Engineer: The surface our binder covers on RecR, a recombination protein from Clostridium botulinum, is mostly helical, with a few loop residues and a mix of hydrophobic and charged side chains.

The target sequence is: MDFYPIAIEKLIEEFAKLPGIGYKTAQRLTLYVLNLPKEEVKEFSEALVKARGTIKYCSVCGNFTDKDPCAICSNPNRNKSIICVIEQPKDIMSMEKIREYNGVYHVLHGNISPMAGRGPEDIKLKELIRRIDGSVNEVIVATNPNVEGEATAMYISKILKPLGVKVTRIAHGVPVGGDLEYADEVTLAKALEGRIEL

Our starting minibinder is: MLSMYEFYLILLDKYEKKAKKAIKEVKDKKELRERHLELNPQFKRDIKRIYREYMRLIRRGNTGEEGDRRILRLIQ

Computed backbone of the complex, before any changes:
């Protein structure tokens, strides 16, 4: 009664477990993989197993790493007096691609969400507070430009500034080529506040 | 009725005052950090309580000035 052989149905099932992957997409991915050379499928499978088995979170900043502390935290040329706070490890790559930032990071692994009842204890904020030990001059809050990211930035600002550290917020703007109609309400408000005279 | 985000900001103003008061009472930077760490679980309990009442008021349609007063009393 199955449309596919059991091995194919099993692989479809496994892909369908991934977030945002429905049955139809899982089917398409499965058939694509089945048409690859066996050697390429083996390499894909081995990469999955190796990444899951060797990658961990940096004990200092929470970044993805195969060594602890991570390459950024272990780098003596990095300015350890400036911490850039981000929500997820993937955001570090975005900041690093610019090649304009020489400080270190802190990964919260989430955000504060008043609408979901998620507070500061639900994210790696206590770890950040413990890092503010007198050696840190500035905390740049680079959480996402939305309601949750602003809520997180406001908490960090109000709670960390009394410890004597400078807290800054990464600037917001309307993306080049974007339409105002589709900009988030918080983003528009912050962009308007940050207007400059020409 | 005020939005959940607006109630969050009011609660956060209360906690900012707590953090500033701690500066006046505590001179040791390590002890001050520990006081600030204690604010996190307190804030979480308060925001959860406010969120539950906010959702209850929304479900019942009690979203006017009386709804505001009920939530503001939880904040103090």
């Amino acid at each position: 009664m199955d449309f596919y052989p059991i091995a194919i149905e099993k692989l479809i099932e496994e892909f369908a477990k991934l977030p945002g992957i429905g049955y139809k997409t899982a089917q398409r991915l499965t058939l694509y993989v089945l048409n690859l050379p066996k050697e390429e499928v083996k390499e894909f499978s081995e990469a999955l197993v190796k990444a899951r088995g060797t990658i961990k979170y940096c004990s200092v900043c929470g970044n993805f790493t195969d060594k602890d502390p991570c390459a950024i935290c272990s780098n003596p040329n990095r300015n350890k007096s400036i911490i850039c706070v981000i929500e997820q490890p993937k955001d570090i790559m975005s900041m690093e691609k610019i090649r304009e930032y020489n400080g270190v990071y802190h990964v919260l692994h989430g955000n504060i969400s008043p609408m979901a009842g998620r507070g500061p204890e639900d994210i790696k904020l206590k770890e950040l507070i413990r890092r503010i030990d007198g050696s840190v001059n500035e905390v740049i809050v680079a959480t996402n430009p939305n309601v949750e990211g602003e809520a997180t930035a406001m908490y960090i600002s109000k709670i960390l500034k009394p410890l004597g550290v400078k807290v800054t917020r990464i600037a917001h703007g309307v993306p080049v080529g974007g339409d105002l109609e589709y900009a988030d309400e918080v983003t528009l408000a912050k962009a308007l506040e940050g207007r400059i005279e020409l | 009725m005020l939005s959940m985000y607006e109630f969050y900001l009011i609660l956060l103003d209360k906690y900012e005052k707590k953090a500033k008061k701690a500066i006046k009472e505590v001179k040791d930077k390590k002890e001050l950090r520990e006081r600030h760490l204690e604010l996190n679980p307190q804030f979480k309990r308060d925001i959860k309580r406010i969120y539950r009442e906010y959702m209850r008021l929304i479900r019942r349609g009690n979203t006017g000035e009386e709804g505001d007063r009920r939530i503001l009393r939880l904040i103090q």

How do we compare mutants?

Analyst: Each is built on the incumbent, the best design so far, and compared with it. Both the structures and the binding outcomes are computed, not measured. Residues numbered above 100 are the target's, and the others we discuss are the binder's.

Engineer: Should D68T be avoided?

Analyst: Not necessarily; it's predicted to be neutral. Position 68 is on the binder's third helix, where neither aspartate nor threonine keeps a contact with RecR. The starting design remains the incumbent.

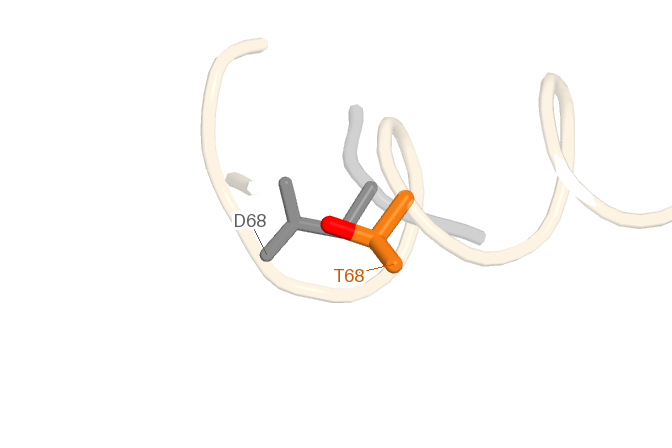
D68T, with the old side chain gray and the new one orange; target residues, blue in close-ups, are too distant to appear. Each close-up shows one of several predicted models, with close polar atoms joined by dashes; some don't hold up in repeat predictions, and the text doesn't count them.

Engineer: Does R33K make the binder bind RecR better?

Analyst: No, predicted binding is far worse, so R33 stays. From the second helix, arginine lies against the target's R130, D133 and L163 and hydrogen-bonds to the I132 backbone. The mutant has no reliable placement on RecR. Lysine keeps the positive charge, so arginine's reach or its broad hydrogen-bonding tip probably matters.

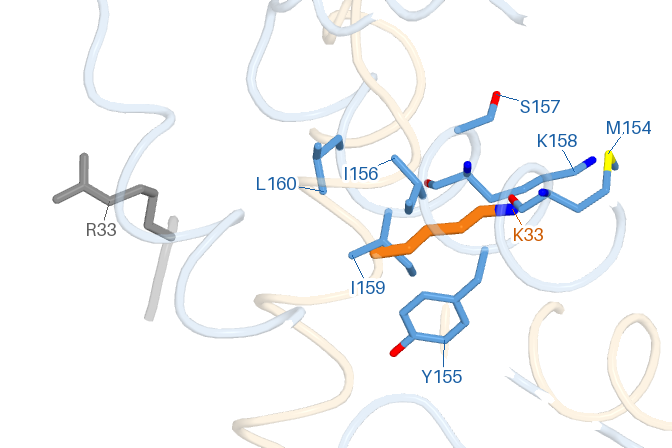
R33K laid onto the incumbent's pose, with target residues M154 through L160.

Engineer: Does Y8I together with K44Y help or hurt?

Analyst: It hurts predicted binding badly, and neither replacement is kept. Y8, on the first helix, touches the target's I112, P114 and A151 and hydrogen-bonds to the A151 backbone. K44, on the second, contacts E121 and forms a salt bridge with D122. Isoleucine lacks the hydroxyl and tyrosine lacks the charge, but the mutant's arrangement is uncertain and I can't divide the blame.

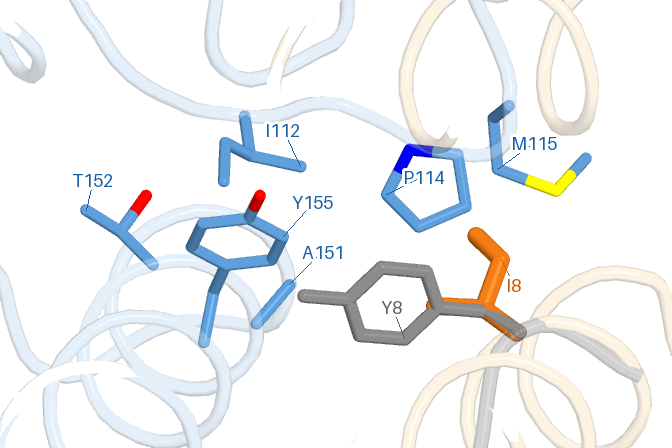
Y8I laid onto the incumbent's pose, with target residues including I112, P114 and A151.

Engineer: Is binding preserved in the Y8L mutant?

Analyst: No, it's predicted to fall sharply, leaving no trustworthy bound structure. This time position 8 changes alone. Leucine is hydrophobic too, so the patch around the target's P114 and A151 seems to need tyrosine's ring, its hydrogen bond, or both. We keep Y8.

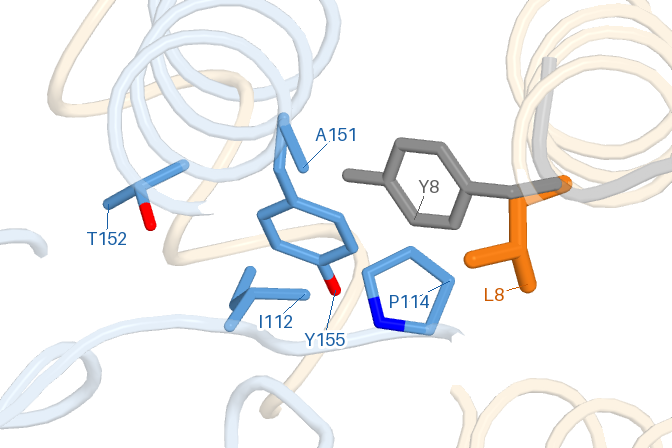
Y8L overlaid on the incumbent, with target residues I112, P114, A151, T152 and Y155.

Engineer: Should we steer clear of L39D?

Analyst: Yes, modelled binding drops, so L39 stays. This second-helix leucine only grazes the target's Y155 and I159, and the mutant can't be placed with confidence. A charge may be costly beside those largely nonpolar side chains, or aspartate may weaken the helix.

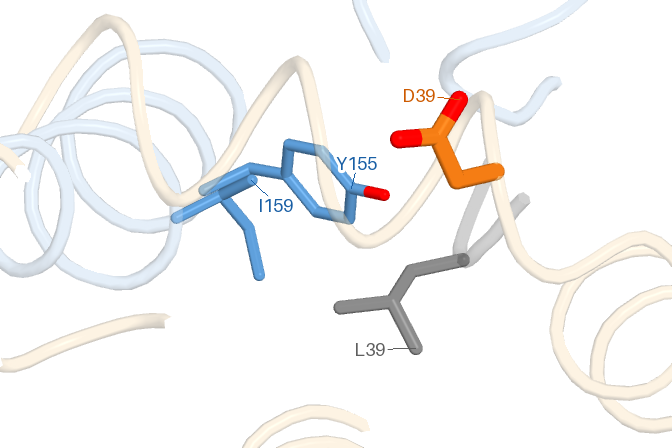
L39D overlaid on the incumbent, with target residues Y155 and I159.

Engineer: Does R33Q improve binding?

Analyst: No, it's expected to bind far worse, and we retain R33. Glutamine can hydrogen-bond, but it is shorter and uncharged, so it may miss the target's I132 backbone and lose any attraction to D133. There is no dependable mutant structure to check that against.

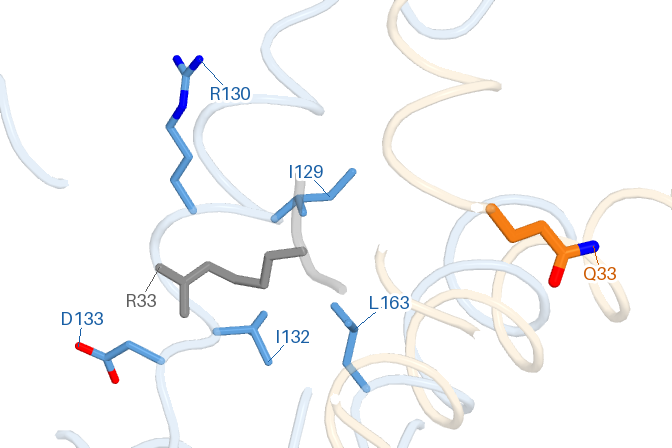
R33Q laid onto the incumbent's pose, with target residues I129, R130, I132, D133 and L163.

Engineer: Does I23A help or hurt?

Analyst: It helps predicted binding greatly, and this mutant becomes the incumbent. Isoleucine and alanine both rest against the target's P162 from the first helix, but with alanine, the binder's K20 reaches that proline too. The smaller side chain may let the helix settle more comfortably, and alanine also favors helical structure.

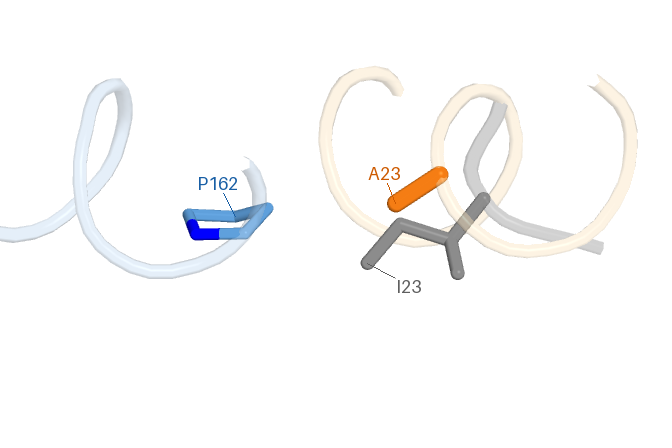
I23A, with target residue P162.

Engineer: Is binding preserved with A23Y and K29Y together?

Analyst: No, the computed loss is large, so A23 and K29 remain. A23 contacts the target's P162, while K29, on the second helix, has no lasting contact. The mutant's own contacts are unresolved. Tyrosine crowding the proline would fit alanine's advantage over isoleucine, but K29Y could also be responsible.

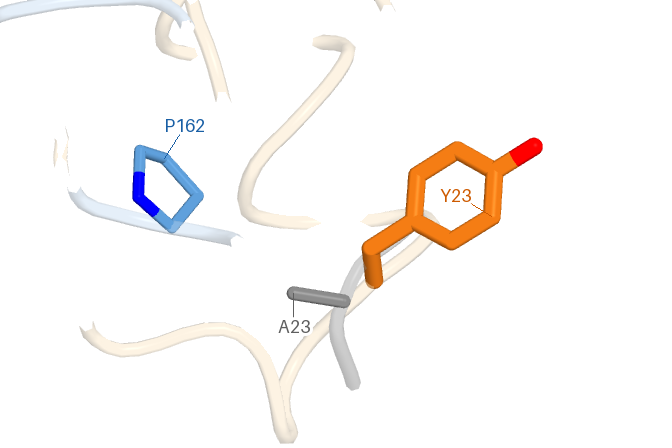
A23Y overlaid on the incumbent, with target residue P162.

Engineer: Should Y15F be avoided?

Analyst: Not necessarily; predicted binding is about the same. Either ring on the first helix just brushes the target's I159, so the hydroxyl appears to contribute little. The incumbent keeps Y15.

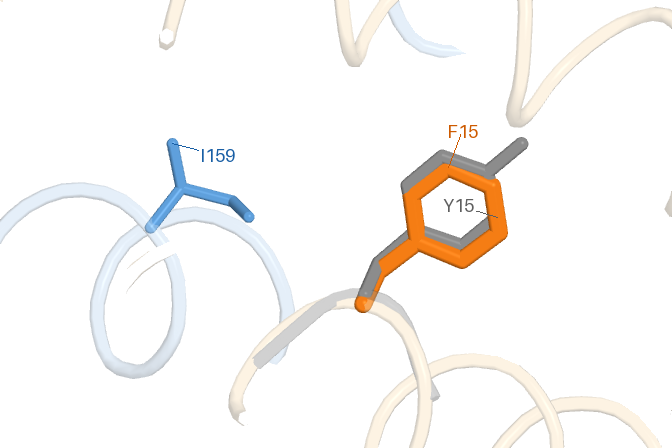
Y15F, with target residue I159.

Engineer: Does K20Q give a tighter binder?

Analyst: No, modelled binding hardly changes, and K20 stays. This first-helix lysine rests on the target's P162, which glutamine only skims. The binder's H36 also loses its contact with that proline, so neither contact seems essential.

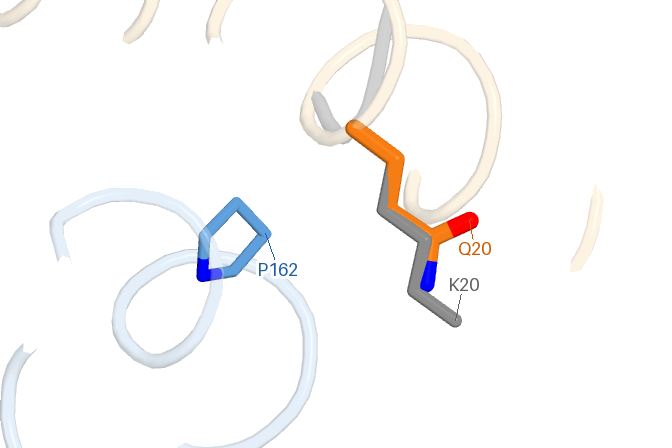
K20Q, with target residue P162.

Engineer: Does P41L combined with F43V help or hurt?

Analyst: It hurts predicted binding severely, and we keep neither. On the second helix, P41 meets the target's E121, while F43 lies against P120 and Y155. Valine may be too short to replace the ring, and removing proline could alter the helix's shape. The mutant's placement is unreliable, and either replacement could be the cause.

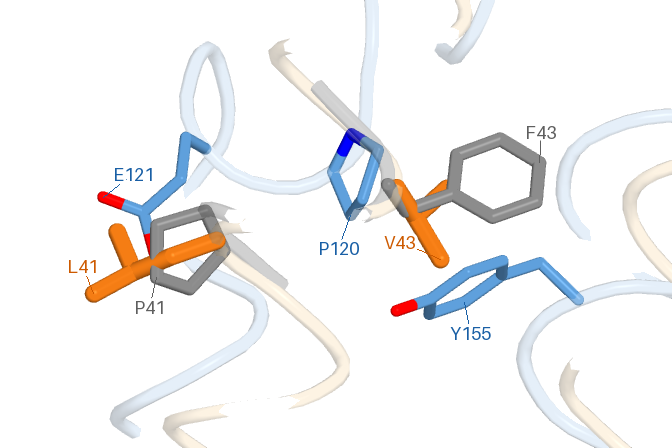
P41L and F43V overlaid on the incumbent, with target residues P120, E121 and Y155.

Engineer: Does binding hold up with R33D plus H36W?

Analyst: No, it's predicted to be much weaker, so the incumbent stands. There, R33 touches the target's I129, R130 and D133 and still bonds to the I132 backbone. H36, a turn along the same helix, contacts I159, P162 and L163 and hydrogen-bonds to the I159 backbone. Aspartate might repel D133, and tryptophan might be too bulky, but the bound arrangement is uncertain. Losing arginine alone is already costly, so this says little about tryptophan.

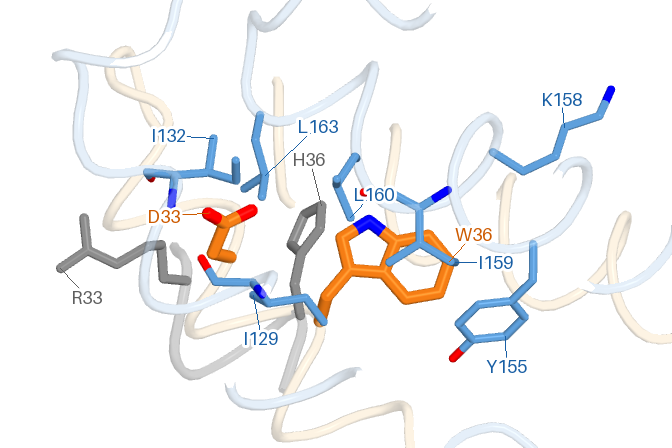
R33D and H36W laid onto the incumbent's pose, with target residues including I129, I132, I159 and L163.

Engineer: Should we avoid R33Y?

Analyst: Yes, computed binding drops steeply, with no convincing placement on RecR, and R33 remains. Tyrosine is large and can hydrogen-bond, but its rigid, neutral ring probably can't reproduce arginine's fit near the target's I132 and D133.

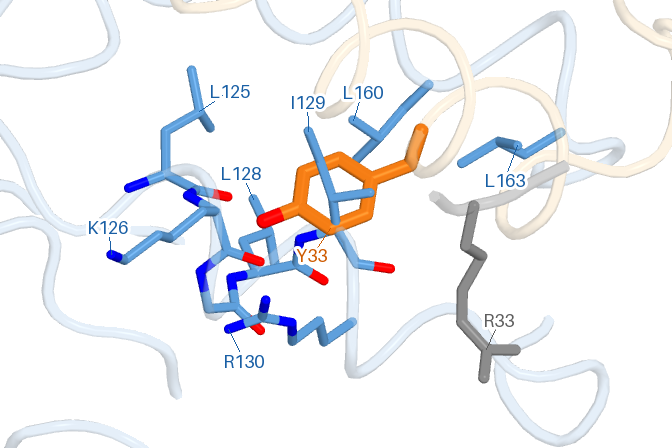
R33Y overlaid on the incumbent, with target residues including K126, I129, R130 and L163.

Engineer: Does H36V make it bind better?

Analyst: Yes, predicted binding goes up, making this the incumbent. Valine gives up histidine's hydrogen bond to the target's I159 backbone and sits against I129 and L163. Those hydrophobic neighbors may suit a compact nonpolar side chain well enough to outweigh the lost bond.

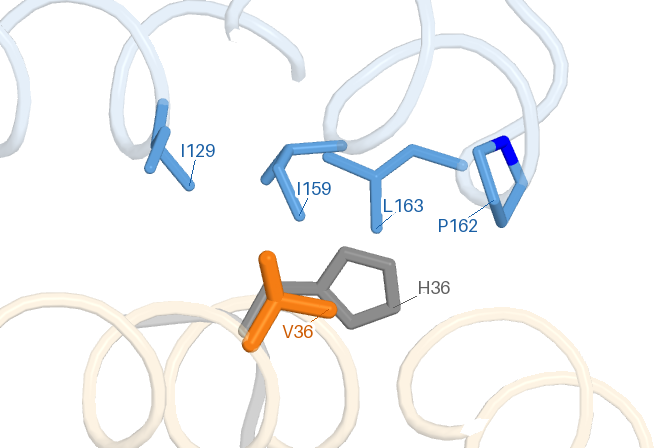
H36V, with target residues I129, I159, P162 and L163.

Engineer: Does K44D together with I47F help or hurt?

Analyst: It helps predicted binding, and both second-helix replacements are kept. I47 has no persistent contact, whereas phenylalanine reaches the target's P114, G117, R118 and G119. D44 loses lysine's salt bridge and puts a like charge near D122, but it touches P120 and E121 and hydrogen-bonds to the E121 backbone.

Elsewhere, the binder's N40 gains a hydrogen bond to E121 and a contact with I129, and L12 reaches I159, while M4, K20 and R33 lose their packing against M115, P162 and I132, respectively. A ring lying on a glycine-rich loop is plausibly favorable, but neither replacement appears alone, so the credit belongs to the pair.

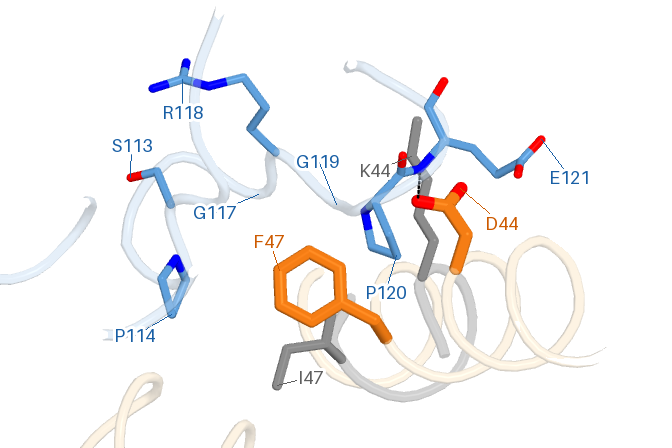
K44D and I47F, with target residues S113, P114 and G117 through E121.

Engineer: Which design ranks highest overall?

Analyst: The one carrying I23A, H36V, K44D and I47F. It is predicted to bind far better than the start, with a confidently modelled interface in which the binder's K48 forms a salt bridge with the target's D122.

Its sequence is: MLSMYEFYLILLDKYEKKAKKAAKEVKDKKELRERVLELNPQFDRDFKRIYREYMRLIRRGNTGEEGDRRILRLIQ

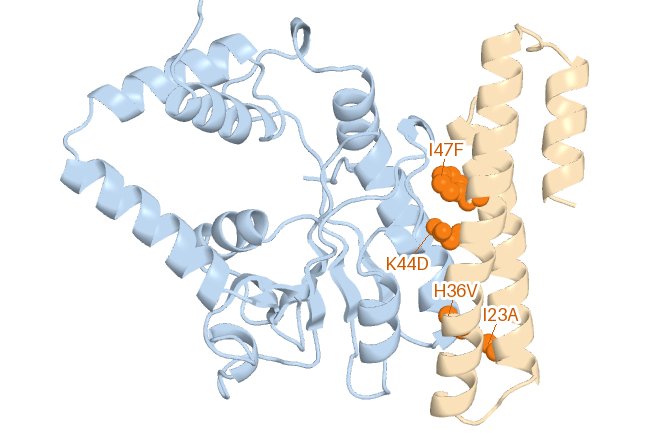
The final complex, with the target pale blue, the binder pale orange, and side chains that differ from the start as orange spheres.

Engineer: What does this target want from a binder?

Analyst: The predictions favor an interface carried by the first two helices, with tyrosine at 8 against the target's P114 and A151, and arginine at 33 beside R130 and D133. They prefer a small alanine at 23 facing P162, a compact hydrophobic valine at 36 by L163, and leucine over aspartate at 39. They also support keeping P41 with F43 and introducing D44 with F47, though only as pairs.

They argue against isoleucine or leucine at 8, with leucine the isolated case, and against lysine, glutamine or tyrosine at 33. Positions 15, 20 and 68 look more tolerant, at least of phenylalanine, glutamine and threonine, respectively.